# A nanobody against a bacterial DUF2185 protein

The target is a bacterial protein containing a DUF2185 domain, and the sequence used here may cover only that domain. Its binding site spans several strands and their neighbouring loops, with hydrophobic side chains set among acidic ones.

Target sequence: MSLFNLFGKGKNDQNKPEFKFNDPENKAVFTCNHVVDEKCPILYASHDTDGDWQFLCGGNDHTEENAKLISLKNAVELDNTLNELFEMPIGVGAERNGIGGKWEPFRL

Starting binder, a 116-residue nanobody (VHH): QLQLVESGGGLVQAGGSMRLSCAASGSISGYLYGWHRQAPGKQRELVAAIGPSVLYVDDSVKGRFTISRDNTKNTVYLQMNSLKVEDTAVYYCARIKFGRSFPNYWGQGTQVTVSS

Predicted complex (target, then binder):
């Protein structure tokens, strides 16, 4: 029996992160070029009253020049811990200190 | 304070075309603008957005809708072709605040009704 069958099978089952959001997978969400291009961690999330999501790095230099739109599925693929926010209501944001850290909610 | 006024909505038959306009009271250059729509009983959804690094059209309307702007007229447009009954909604123009700042700036909305 091959060792690849034992280890590869588990890894293949985990290659595609689960998608827990009720929003469509192709819903456009905002992020920054720091996340997409520079691979900075997502440390800020907001769920606007109009239903828009933003998933941003922890920096303070967010302008229209560094805005990006990606699918909600792509955002979860970048960081599957975003799934923890699947029930975060409209009008709420959350911040954390690092990937895998506790999301601290606040009202928008 | 920025004011956004939508126009161009109304009644149109399925398969028809319509162009929405969003006139801003100040410069639109360098800002992120979007069109959202809200159908009865549904949440508002982003349909299209345009900005310095953004050109977005939602998959549900891709190939049928086009967002554009005229910086000299401070106006953002949504060209809607091959309209379907499911495109019936109130359409809102917004200047989208990107980042941690709130709020967005919203127009009052313009009704689009697509009849079969």
């Amino acid at each position: 029996m091959s060792l690849f069958n034992l280890f590869g099978k588990g890894k293949n089952d985990q290659n595609k992160p689960e998608f827990k959001f009720n929003d469509p997978e192709n819903k456009a969400v905002f992020t920054c070029n720091h996340v997409v291009d520079e691979k900075c961690p997502i440390l800020y999330a907001s769920h606007d009253t109009d239903g828009d999501w933003q998933f941003l790095c922890g920096g303070n230099d967010h302008t229209e020049e560094n805005a990006k739109l990606i699918s909600l599925k792509n955002a979860v693929e970048l960081d599957n811990t975003l799934n923890e926010l699947f029930e975060m209501p409209i009008g709420v944001g959350a911040e954390r200190n690092g990937i895998g850290g506790k999301w601290e909610p606040f009202r928008l | 304070q920025l004011q956004l006024v939508e126009s161009g909505g109304g009644l149109v038959q399925a398969g028809g075309s319509m162009r929405l306009s969003c006139a801003a009271s100040g410069s639109i250059s360098g800002y992120l603008y979007g069109w959202h729509r809200q159908a009865p009983g549904k949440q508002r959804e982003l349909v299209a957005a345009i900005g310095p690094s953004v050109l977005y059209v939602d998959d549900s309307v891709k190939g049928r809708f086009t967002i554009s702007r005229d910086n000299t007229k401070n106006t953002v447009y949504l060209q809607m072709n091959s309209l379907k009954v499911e495109d019936t909604a109130v359409y809102y123009c917004a200047r989208i605040k990107f980042g941690r700042s709130f709020p967005n700036y919203w127009g009052q909305g313009t009704q689009v009704t697509v009849s079969s």

Residues are numbered sequentially along each chain, without an antibody numbering scheme. All structures and binding changes come from computational prediction, and none is measured. Each variant is built on and compared with the best design so far, called the incumbent.

## CDR2 and the hydrophobic patch

The first substitution, S53H, replaces a CDR2 serine that hydrogen-bonds to the backbone of target E64 and A67. This variant is predicted to be no different from the incumbent in binding, so the starting design stays. Histidine gives up those bonds but rests against target E65 and hydrogen-bonds to it, while binder L32 reaches target E64. The exchange appears roughly even.

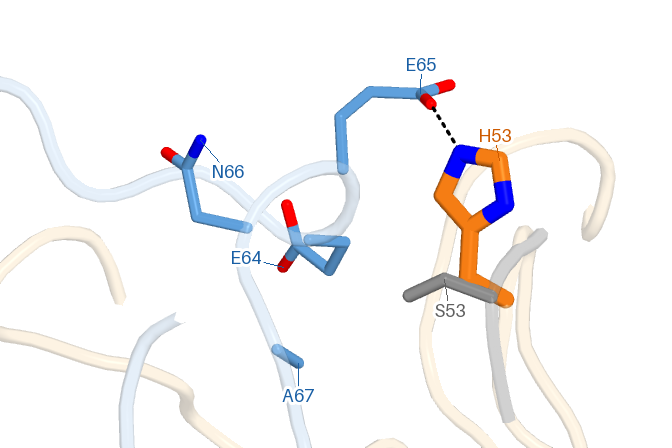
S53H beside target E64, E65, N66 and A67, with the old side chain gray, the new one orange and target residues blue. Dashes in these pictures mark polar contacts in a single prediction; the text follows the consensus of the predictions, so the two can differ.

F98K changes a CDR3 phenylalanine seated among target F30, T31, C32, L56, H62, T63, N66 and A67. One would expect this variant to bind more weakly than the incumbent. Lysine still touches target F30 but turns to form salt bridges with target D48, D50 and D52, and binder S53 loses its bonds to the target backbone. The new charge pairs probably fail to repay the loss of hydrophobic burial.

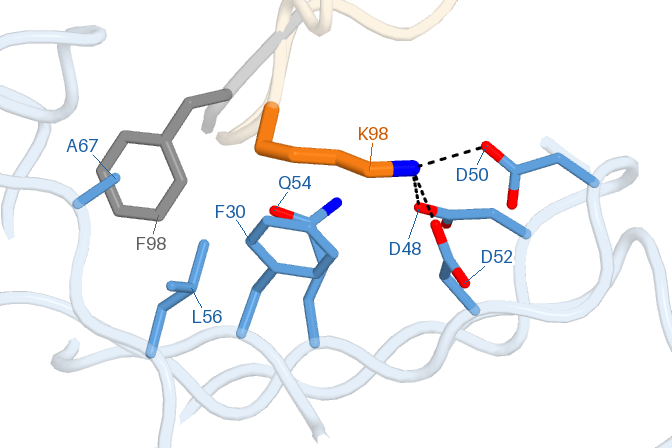
F98K with target F30, D48, D50, D52, Q54, L56 and A67.

Y31W+P52A+F98I alters the same phenylalanine, a CDR1 tyrosine that grazes target E64, and a CDR2 proline lying against target E64 and E65. Set against the incumbent, its predicted binding is indistinguishable, and it is not kept. Isoleucine holds on to target F30, L56 and H62. CDR2 loses its contacts with target A67, while CDR3 adds contacts with target Y44 and F106. An aliphatic residue seems acceptable at binder position 98, although gains and losses may be cancelling.

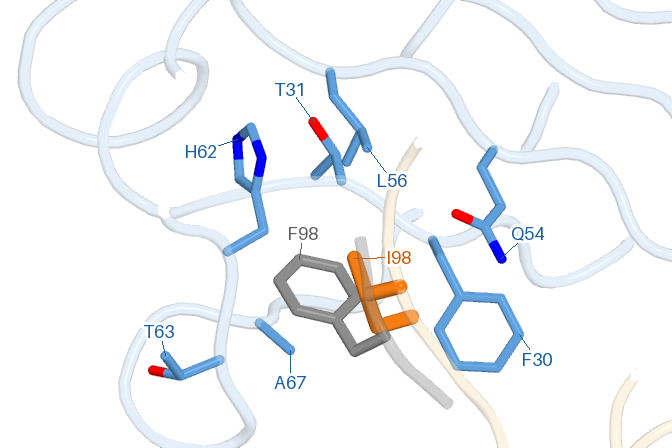
F98I with target F30, T31, Q54, L56, H62, T63 and A67.

Y31N+P52R+F98S puts polar residues at those same positions, beside target E64 and in the patch around target F30. The binder is now predicted to bind far less readily, and it cannot be placed reliably on the target. Losing the hydrophobic side chain at position 98 is a plausible cause, but this variant cannot separate the substitutions.

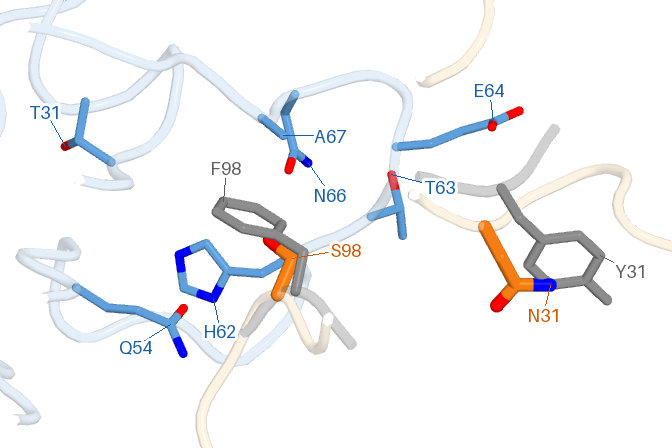
F98S and Y31N with target T31, Q54, H62, T63, E64, N66 and A67.

## The margins of CDR1 and CDR3

G30A+Y33M+S101E changes peripheral binder residues: G30 only brushes target E64, and Y33 and S101 have no consistent target contact. The modelled variant associates more readily than the incumbent and replaces it, carrying all three substitutions forward. The new residues engage the target no more than the old ones did, but binder R95 gains a salt bridge with target E64. An indirect effect on loop shape is possible, and no single substitution can be credited.

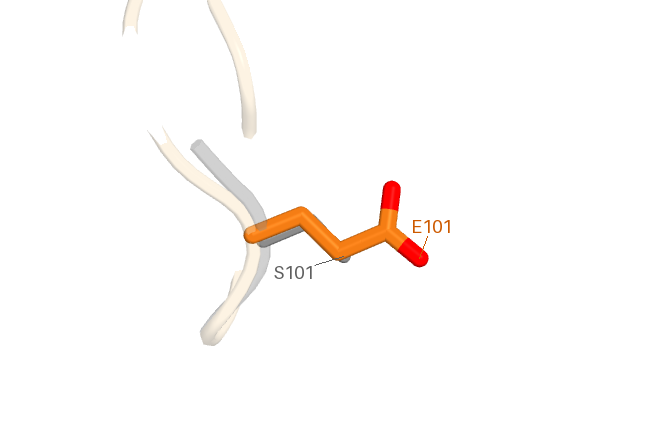
S101E, with no target residue near enough to be drawn.

G99L adds a side chain to a CDR3 glycine whose backbone hydrogen-bonds to target Q54. The binder carrying it is predicted to underperform the incumbent by a wide margin. Leucine touches target H62, but the backbone bond disappears, as does a contact between binder F102 and target L108. The added bulk probably keeps the loop from lying close to the target strand.

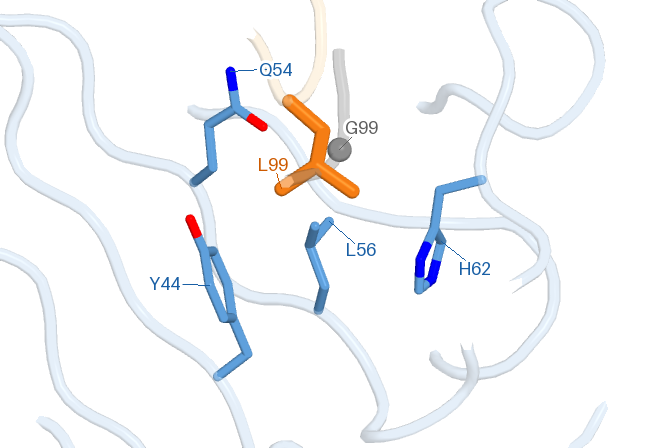
G99L with target Y44, Q54, L56 and H62.

## The target's glutamates

P52D replaces the CDR2 proline resting on target E64 and E65. This variant is predicted to be a weaker binder than the incumbent. The aspartate's backbone hydrogen-bonds to target E64, but its negative charge sits close to that glutamate. The salt bridge from binder R95 is lost, along with contacts from binder S53 and V54. Charge repulsion is the likely cost, perhaps with the loss of proline's rigidity.

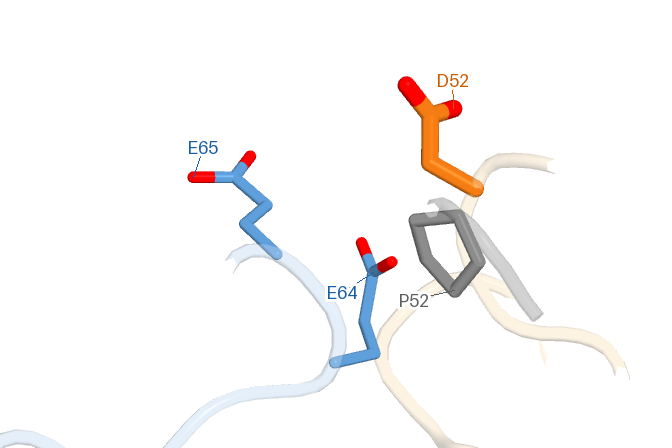
P52D beside target E64 and E65.

R100L removes a CDR3 arginine that lies against target Y44 and forms a salt bridge with target E95. One would expect it to bind less tightly than the incumbent. Leucine finds no lasting contact, which suggests that this spot calls for arginine's reach and positive charge.

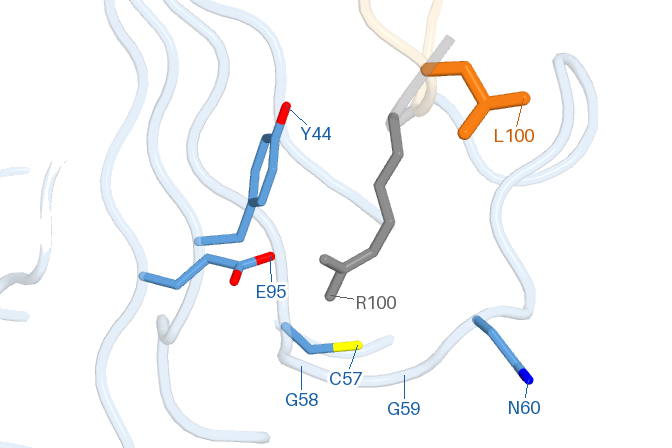
R100L with target Y44, C57, G58, G59, N60 and E95.

## The middle of CDR3 and nearby CDR1

F98S, now made alone, removes the ring seated among target F30, L56, H62 and their neighbours. Against the incumbent, its predicted binding is far inferior, and again no dependable bound arrangement emerges. Serine is presumably too small and polar to cover the patch, so it could by itself account for the earlier Y31N+P52R+F98S result.

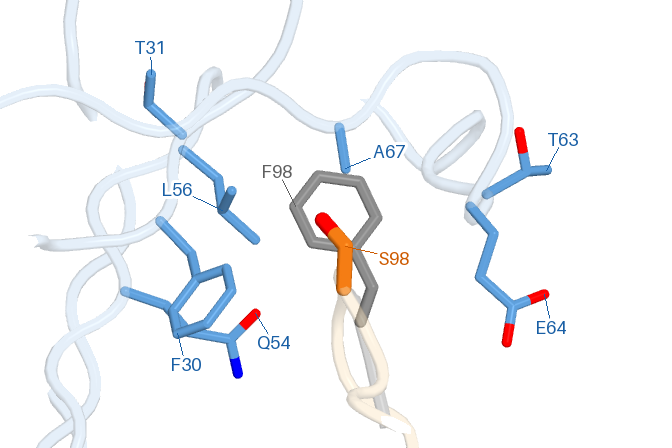
F98S with target F30, T31, Q54, L56, T63, E64 and A67.

Y31F takes the hydroxyl off the CDR1 tyrosine that skims target E64. The binder is computed to bind as before, and the incumbent stands. Phenylalanine makes the same marginal contact, so the hydroxyl appears to contribute little.

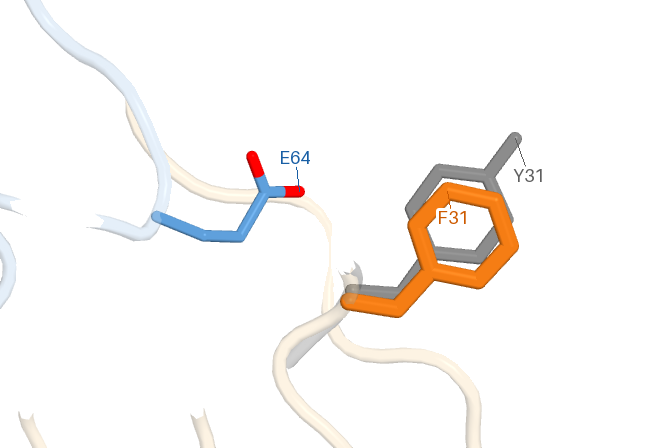
Y31F beside target E64.

G99T returns to the glycine whose backbone bonds to target Q54. The modelled variant associates less readily than the incumbent. Threonine loses that bond and only grazes target H62. As with leucine, a branched side chain seems to disturb the backbone's approach.

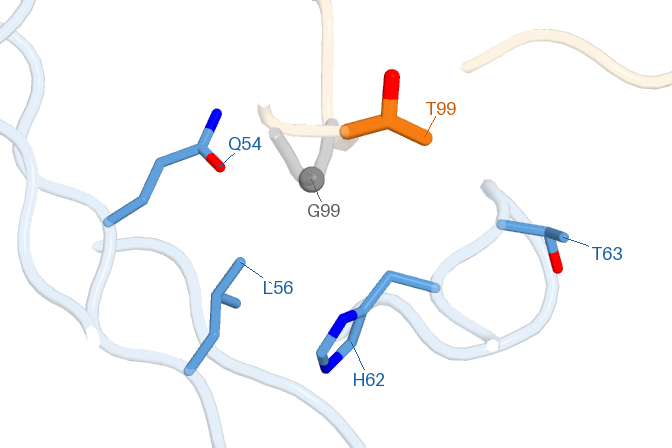
G99T with target Q54, L56, H62 and T63.

Y31V+F98M+G99A changes the tyrosine near target E64, the phenylalanine on the hydrophobic patch and the glycine bonded to target Q54. This combination matches the incumbent in predicted binding and is not carried forward. Methionine contacts target F30, Q54, H62, T63 and A67, and alanine preserves the backbone bond. Binder V31, L32, R95 and K97 gain interactions with target E64, while CDR2 loses some packing. Methionine and alanine thus look tolerable, at least in this company.

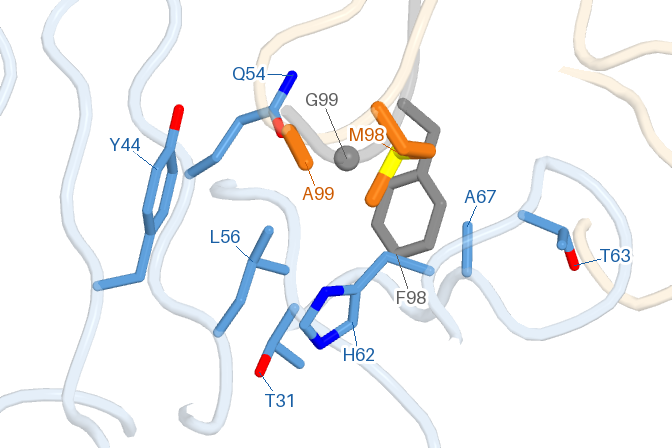
F98M and G99A with target T31, Y44, Q54, L56, H62, T63 and A67.

F98L exchanges the ring, whose contacts stretch from target F30 and C32 to N66 and A67, for a smaller aliphatic group. This variant is predicted to be a stronger binder and becomes the incumbent. Leucine keeps target F30, L56, H62 and A67, while binder Y31 settles against target E64 and binder R100 against target F106. Leucine may cover the essential hydrophobic surface while letting nearby residues seat better, despite its narrower footprint.

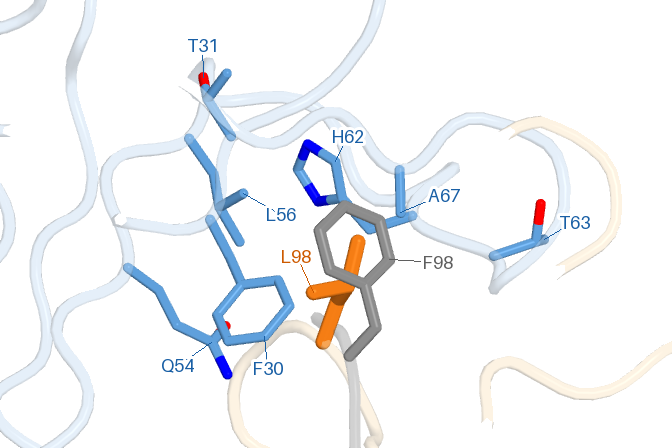
F98L with target F30, T31, Q54, L56, H62, T63 and A67.

## CDR1 and CDR2 along the acidic loop

Y31K+P52D+S53N changes binder residues facing one target loop: Y31 touches target E64, P52 touches target E64 and E65, and S53 bonds to the backbone of target E65. One would expect this variant to bind more weakly than the incumbent. Lysine and aspartate scarcely reach target E64, asparagine has no stable contact, and binder R95 loses its salt bridge. The result agrees with P52D alone, though the other substitutions may contribute.

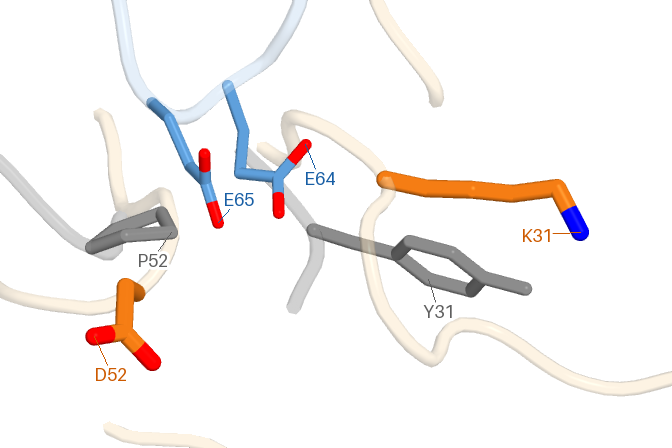
P52D and Y31K beside target E64 and E65.

V57P replaces a CDR2 valine that makes no sustained contact with the target. Compared with the incumbent, its predicted binding is greatly inferior. Proline does not engage the target either, yet binder Y31, R44 and S53 lose their contacts with target E64, D50 and E65, respectively. Proline restricts the backbone and lacks an amide hydrogen, so it may distort the strand supporting the binding face.

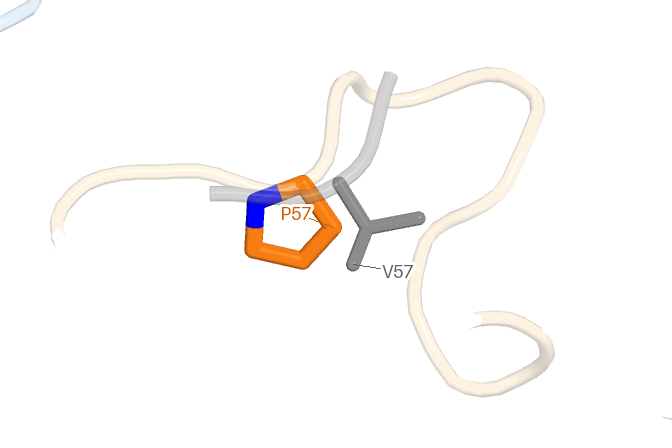
V57P, with no target residue near enough to be drawn.

Y31A trims the tyrosine lying against target E64 to a methyl group. The binder carrying it is predicted to outperform the incumbent and takes its place. Alanine hardly meets target E64, but binder K97 now lies against that glutamate and forms a salt bridge with it. Removing the ring may give the lysine access, an idea consistent with the same bridge appearing in the variant containing Y31V.

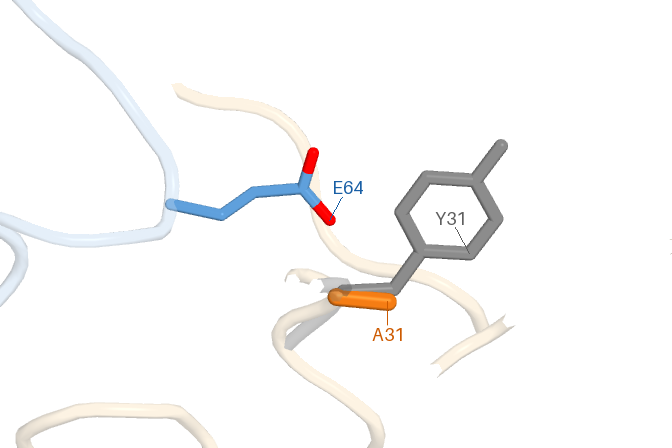
Y31A beside target E64.

## The whole interface

The best design overall carries G30A+Y31A+Y33M+F98L+S101E. Its predicted binding is far better than that of the starting design, and its interface is modelled with confidence.

Final sequence: QLQLVESGGGLVQAGGSMRLSCAASGSISAALMGWHRQAPGKQRELVAAIGPSVLYVDDSVKGRFTISRDNTKNTVYLQMNSLKVEDTAVYYCARIKLGREFPNYWGQGTQVTVSS

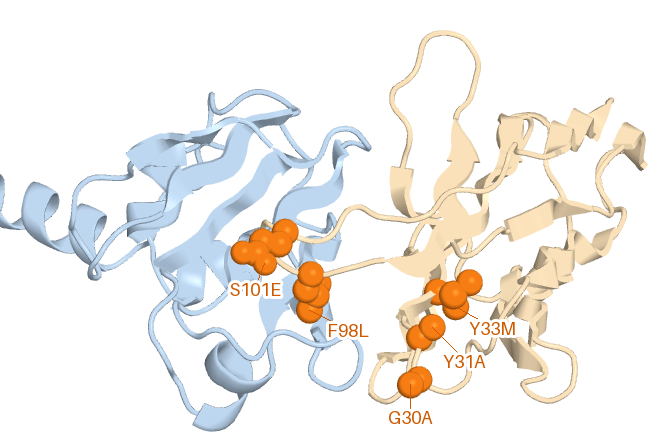
The whole final complex, with the target pale blue, the binder pale orange and side chains that differ from the start as orange spheres.

The predictions favor a hydrophobic centre, with binder position 98 covering target F30, L56, H62 and A67, and binder L32, L46 and I96 also gathered on target F30. Leucine does best at 98, phenylalanine serves, and isoleucine and methionine appear tolerable in combinations. Binder position 99 should stay glycine, or possibly alanine, so that its backbone can join that of binder K97 in bonding to target Q54.

Around this centre, the predictions favor long, positively charged side chains: binder R100 for target E95 and the rings of target Y44 and F106, and binder R95 and K97 for target E64. Alanine is preferred to tyrosine at binder position 31, and proline remains a sound choice at 52. Binder Y56, D59, H36, R44, N104 and W106 supply further contacts, although no variant tests them.

The choices that the predictions disfavor in the binder are a small polar or charged residue at 98, a branched side chain at 99, leucine in place of R100, an acid at 52 beside the target's glutamates, and proline at 57, which is costly even without a steady target contact.